# Designing a minibinder against a hexapeptide repeat transferase

The target is a transferase family hexapeptide repeat protein from Bogoriellaceae.

Target sequence: MRRKKNYIEFDDDNGVTRRYYRHPNGGGLVEASATVDPEAYVSPNAYIDPGARVHARAVIGAGAWIDRDAQIGPGARIGDRAHVGASAIVSPRAVIGKRATIGAQARIGERVEVIADDVVPEGFTIEVQDGDNPARSVRQRVGADASRAA

Starting binder, 94 residues: ENLENYSAEELEKSILEHFKGKNYKEVKKHLEYLVKALKKLPDSDSIDVKMKIKNARVMVGMMSNVIKKIESGEGKEEGEKEHEEVKKFFLATQ

Backbone model:
Amino acid sequence: MRRKKNYIEFDDDNGVTRRYYRHPNGGGLVEASATVDPEAYVSPNAYIDPGARVHARAVIGAGAWIDRDAQIGPGARIGDRAHVGASAIVSPRAVIGKRATIGAQARIGERVEVIADDVVPEGFTIEVQDGDNPARSVRQRVGADASRAA
Amino acid sequence: ENLENYSAEELEKSILEHFKGKNYKEVKKHLEYLVKALKKLPDSDSIDVKMKIKNARVMVGMMSNVIKKIESGEGKEEGEKEHEEVKKFFLATQ
Repeated sequence: MRRKKNYIEFDDDNGVTRRYYRHPNGGGLVEASATVDPEAYVSPNAYIDPGARVHARAVIGAGAWIDRDAQIGPGARIGDRAHVGASAIVSPRAVIGKRATIGAQARIGERVEVIADDVVPEGFTIEVQDGDNPARSVRQRVGADASRAA
Repeated sequence: ENLENYSAEELEKSILEHFKGKNYKEVKKHLEYLVKALKKLPDSDSIDVKMKIKNARVMVGMMSNVIKKIESGEGKEEGEKEHEEVKKFFLATQ
């Protein structure tokens, strides 16, 4: 990181001053401690928060919020205005629908599709039940407290 | 013009319009009321509310920073570039 003068500073909700930089591919805002692959696309009005990791060829939609320490796997697509909660893991090529909410620490499996407006509870793991059909979207709980999903 | 009665959303809209016109005196005035409105908000488990609060806090910080650079004279050119970036950011979120 040579010269980083083109940033915008503001205090977060804990009073900590944070620096956000525009991502070259798409222009979205990336906090200084986050790691975003140059080949990832981040829409201009998306936020990538502290510690988040966004891998190659991921696509972050307009107005999406990738919360602190969340991980977005290679080729994953995050829909417009979706929220990926703190420390959540979105596996490669998963598709998160528009305005969907992925709860904190939730894990979305490879090629899983979370439909628009859906809410995946905190701590849940969603995987494809039938792994030989990668185009099929299945909301499954594995190793999580199923009573919190209803 | 009774800004005390404006909701955070009403203030954000007004702020963006004044910011687009570079009416920084009004932006600073409205930002003060937005800060007060944000302090009144209770904690919420609603993600929609959390996202609105996040956007509002970002607006306060970004616009305050731009205005500070422009008004101080030092960094004015950088502040003018940031004005366009900040304007673009919030227009895209509407």

Every structure and every binding outcome below is computed, not measured in a laboratory.

## G61L/K88E

The first candidate changes G61 on binder helix 3 and K88 on helix 4. It is predicted to diminish binding greatly, so the starting design remains the current lead. In that design G61 lies lightly against E9 and F10 of a target strand, and K88 grazes the target's R22. With both mutations, the model no longer places the binder reliably, so there are no new contacts to read. Charge alone does not account for this, since a glutamate near R22 should attract. Leucine's added bulk at G61 may be a problem, but the pair does not isolate it.

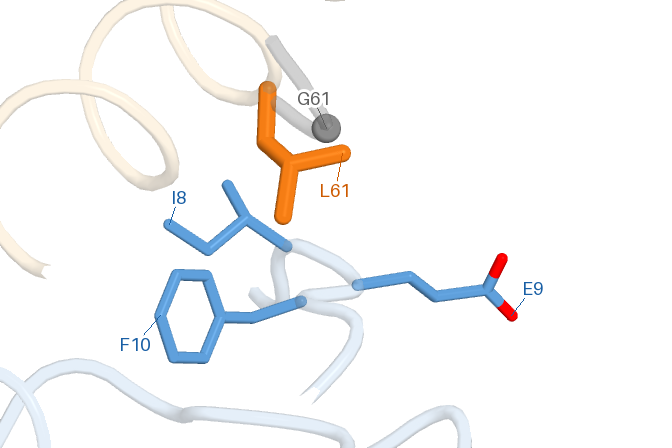
G61L in close-up, with the old side chain in gray, the new one in orange and target residues I8, E9 and F10 in blue. These views use one predicted model apiece and draw its polar contacts as dashes; a bond that most other predictions lack is treated as absent in the text.

## D45N/R57Q

This candidate alters D45, in a binder loop, and R57, on helix 3. Together the mutations are predicted to boost binding by a large margin, and the candidate becomes the current lead. Position 45 has no lasting contact with the target before or after. R57 rests against D13, in a target loop; Q57 hydrogen-bonds to D13 and also reaches F10. Elsewhere, binder K39 gains a salt bridge with D13 and N65 a hydrogen bond to the backbone of Y7, while F89 loses L29 and T93 loses N45. The new polar and charged contacts plausibly outweigh those losses, though neither mutation can be credited alone.

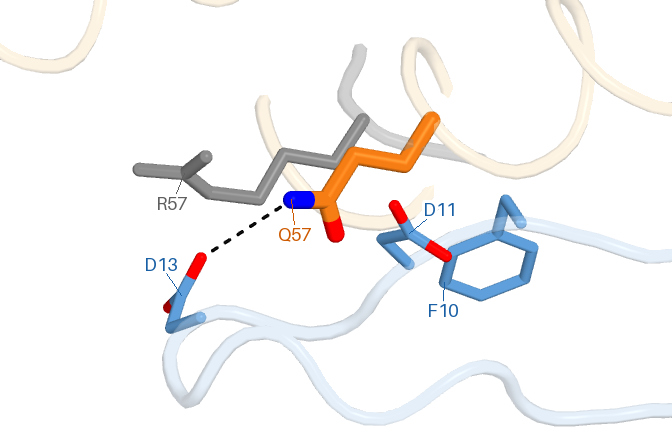
R57Q in close-up, beside target residues F10, D11 and D13.

## I47F/M62I

Here two hydrophobic residues on helix 3 are exchanged for other hydrophobic ones. The candidate is predicted to diminish binding, and the current lead stays. I47 sits against the target's H83, in a loop, and F47 does too. M62 covers I8, on a target strand, and I62 keeps that contact. The contact lists therefore offer no explanation; a difference in side-chain size and fit is possible but not shown.

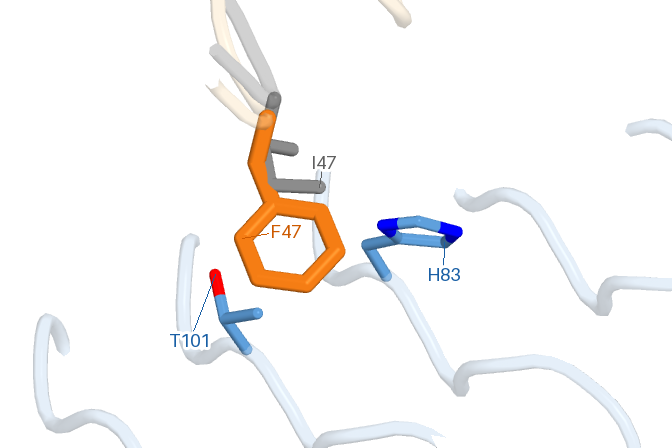
I47F in close-up, with target residues H83 and T101.

## N65L/A92V

N65 lies toward the end of helix 3, and A92 is on helix 4. Changing both is predicted to diminish binding, leaving the current lead in place. N65 hydrogen-bonds to the backbone of the target's Y7; L65 has only slight contact with Y7 and I8. At the other site, V92 makes fuller contact with N45 than A92 does. The likelier cost is the lost hydrogen bond, which a leucine side chain cannot make, but the two mutations are not separated.

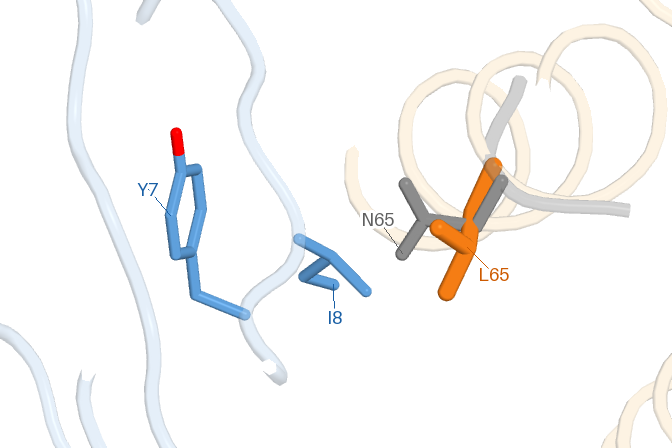
N65L in close-up, near target residues Y7 and I8.

## K50Y/M62F

Both mutations put an aromatic side chain on helix 3. Binding is predicted to diminish greatly, and the candidate is set aside. K50 lies against W65, in a target loop, and Y50 still does. M62 touches I8, as does F62. Nothing in these contacts accounts for so large a drop. What can be said is that keeping the same neighbors does not guarantee an equally good interface.

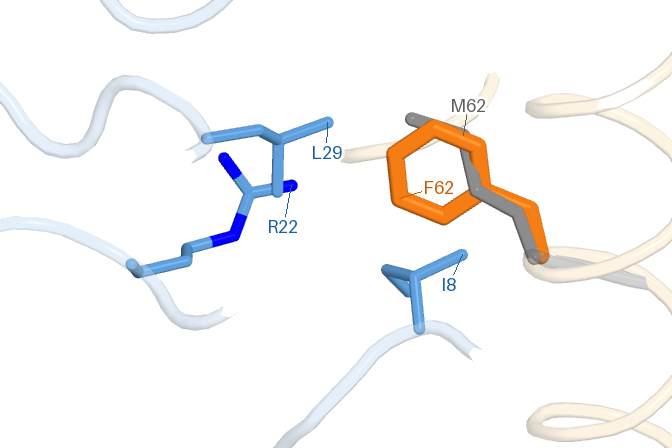
M62F in close-up, with target residues I8, R22 and L29.

## K50L/Q57E

This candidate revisits K50 and pairs it with Q57, also on helix 3. It is predicted to diminish binding greatly, so the current lead is unchanged. L50 remains against W65. E57 still touches F10, but the hydrogen bond to D13 is gone and two negative charges now sit close together. That repulsion is a reasonable partial explanation, although the loss of lysine's positive charge at position 50 could also contribute.

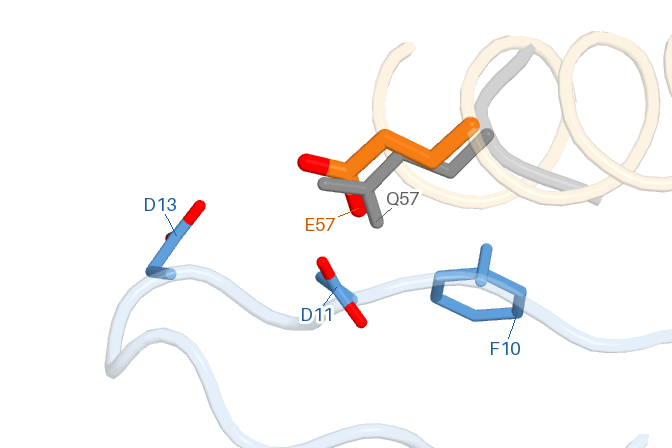
Q57E in close-up, facing target residues F10, D11 and D13.

## L16R/M51G

L16 is on helix 1, away from any lasting target contact, and M51 is on helix 3. The combined change is predicted to diminish binding; the current lead holds. M51 spans W65 and R81, both in target loops. G51, with no side chain to offer, keeps only a trace of contact with W65. Losing that hydrophobic surface probably matters, but an effect of L16R within the binder cannot be excluded.

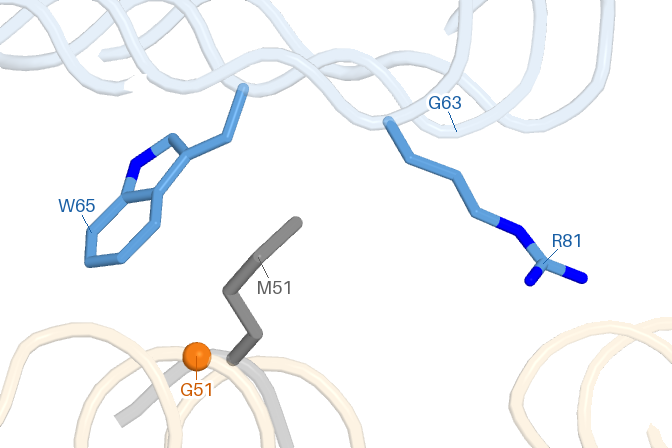
M51G in close-up, with target residues G63, W65 and R81.

## M51L/A92Q

M51 is changed again, this time with A92 on helix 4. Predicted binding is about the same, and the current lead is kept. L51 gives up W65 and R81 but rests on Y47, another loop residue of the target. Q92 touches N45 only lightly, just as A92 does. One hydrophobic contact may be standing in for another, which would fit the even result.

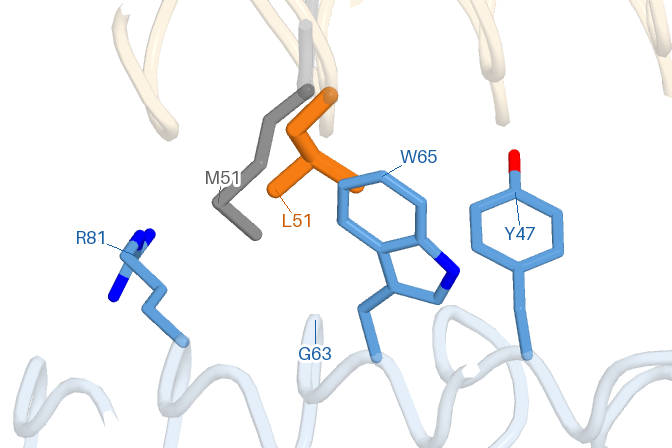
M51L in close-up, among target residues Y47, G63, W65 and R81.

## I47M/F89W

This candidate enlarges I47 on helix 3 and F89 on helix 4. It is predicted to leave binding essentially unchanged, so the current lead is not replaced. M47 keeps H83 and adds W65 and T101. W89 keeps N45 and Y47 and adds L29. The wider contact brings no predicted gain, perhaps because the smaller side chains already serve these hydrophobic sites well enough.

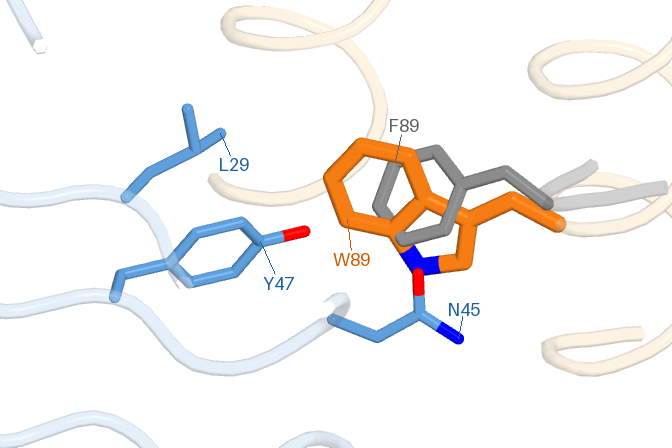
F89W in close-up, with target residues L29, N45 and Y47.

## K50I/Q57G

Positions 50 and 57 on helix 3 change together once more. The candidate is predicted to diminish binding greatly, and it is not carried forward. K50's contact with W65 disappears, as do Q57's contacts with F10 and D13. The binder also shifts on the target: K54 loses its hydrogen bond to Y20, while N55 and F89 both come away from Y47. Glycine has no side chain with which to reach D13, which may help explain the loss of hold, but I50 changes at the same time.

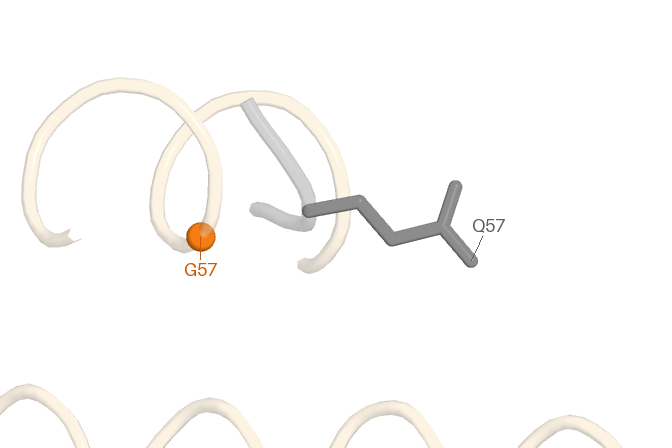
Q57G in close-up, with the old binder laid onto the new pose; no target residue is close enough to be drawn.

## K50Y/M62V

Tyrosine returns at position 50, now beside a smaller hydrophobic residue at 62. Again binding is predicted to diminish greatly, and the current lead stands. The model cannot settle on a placement for this binder, so the fate of the W65 and I8 contacts is unknown. K50Y has now accompanied two large drops, each time with a change at M62, so suspicion falls on the pairing as much as on tyrosine itself.

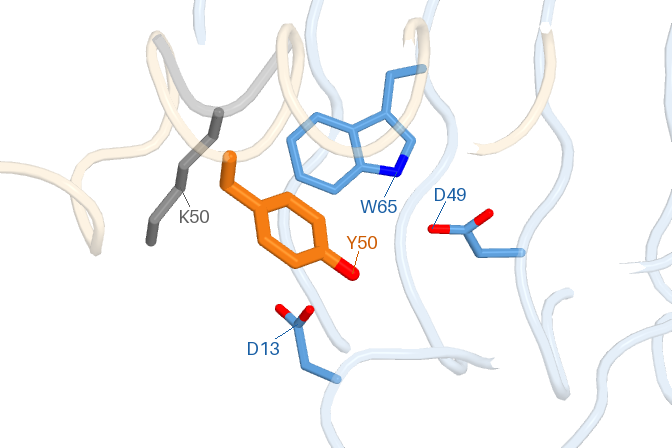
K50Y in close-up, with target residues D13, D49 and W65.

## N55D/Q57R

Both mutations are on helix 3, and the second restores the arginine of the starting design. The candidate is predicted to boost binding, and it becomes the current lead. D55 keeps the hydrogen bond to Y47 but loses the broader contact that N55 had with that ring. R57 touches F10, D12 and D13, forms a salt bridge with D13 and hydrogen-bonds to the backbone of D11. A positive charge suits this acidic stretch, which likely helps, though N55D is not tested apart from it.

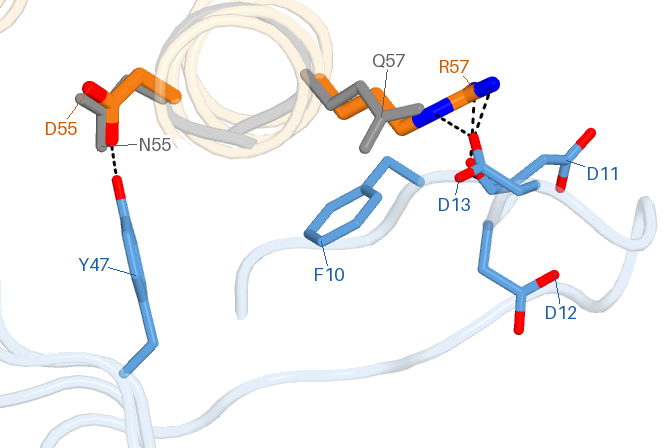
Q57R and N55D in close-up, with target residues F10, D11, D12, D13 and Y47.

## K54N/D55N

Two neighboring charged residues on helix 3 become asparagine. This is predicted to diminish binding greatly, and the current lead remains. K54 has a salt bridge with the target's D49, a hydrogen bond to Y20 and contact with Y47; N54 retains only Y47. N55 keeps a hydrogen bond to Y47 and adds one from its own backbone. The pose shifts, and R57 loses its close packing with D12 and D13. Removing lysine's charge opposite D49 is the more probable cause, since position 55 still holds Y47.

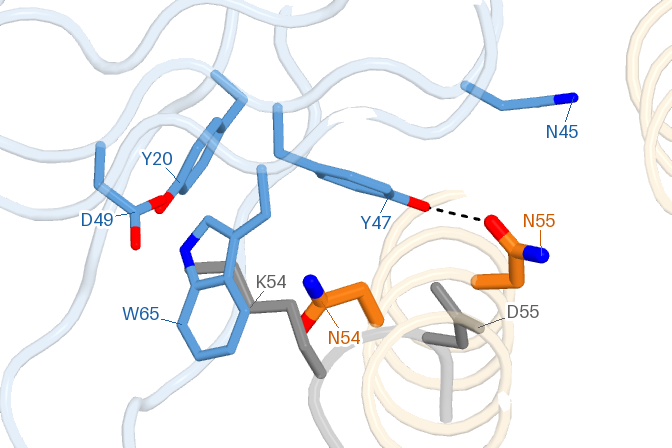
K54N and D55N in close-up, with target residues Y20, N45, Y47, D49 and W65.

## V58L/E82A

V58 faces the target from helix 3; E82, on helix 4, has no lasting contact with it. Changing both is predicted to diminish binding greatly, so the current lead is retained. L58 keeps F10 and Y47 and adds Y20 and L29, and A92 gains N45. Yet R57 loses its hydrogen bond to the backbone of D11 and its packing against D12 and D13. The larger leucine may disturb the neighboring arginine, a cost that extra hydrophobic contact does not repay.

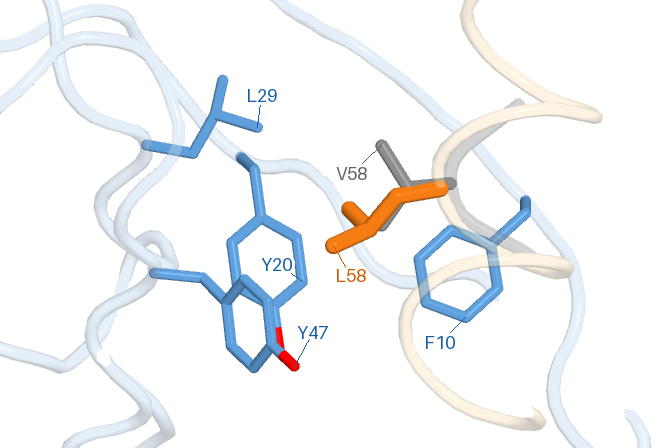
V58L in close-up, with target residues F10, Y20, L29 and Y47.

## K39H/E78K

K39 is on helix 2, and E78, on helix 4, makes no lasting target contact before or after its change. Predicted binding is about the same, and the current lead is kept. K39 forms a salt bridge with D13; H39 instead hydrogen-bonds to D13 and rests against it. Either side chain can evidently engage this acidic residue in the model, which may be why little changes.

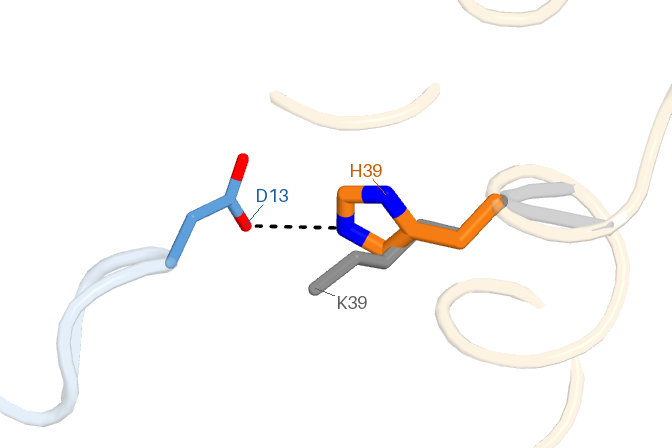
K39H in close-up, beside target residue D13.

## The final design

The best design is the N55D/Q57R candidate. It differs from the starting binder by D45N and N55D, with arginine back at position 57, and its predicted binding is far stronger than the start's.

Final binder: ENLENYSAEELEKSILEHFKGKNYKEVKKHLEYLVKALKKLPDSNSIDVKMKIKDARVMVGMMSNVIKKIESGEGKEEGEKEHEEVKKFFLATQ

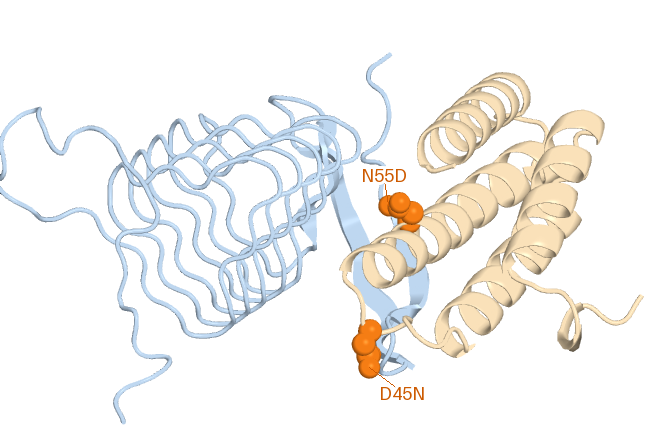
The whole final complex, with the target in pale blue, the binder in pale orange and the side chains that differ from the start as orange spheres.

## What this target wants from a binder

The predictions favor a helix 3 that meets the target's acidic loop and strand edge with positive charge. R57 is the centerpiece, reaching D11, D12 and D13; glutamine served in an earlier lead, while glutamate and glycine appeared only in much weaker candidates. K39 supports it at D13, where histidine also seems acceptable. K54 should stay basic to pair with D49. At position 55, a side chain that hydrogen-bonds to Y47 is favored.

Around these charges, the target wants modest hydrophobic contact. M51 covers W65, and leucine is tolerated there, but glycine looks poor. I47 meets H83 and can become methionine; phenylalanine is doubtful. F89 can be phenylalanine or tryptophan beside N45. V58 is best left compact, and M62, against I8, has no successful replacement. N65 should remain able to hydrogen-bond to the backbone of Y7.

Avoid acidic side chains facing D13, and be wary of replacing K50: tyrosine, leucine and isoleucine all coincided with large predicted losses, though always alongside another mutation. Above all, added contact is not a reliable sign of better predicted binding here.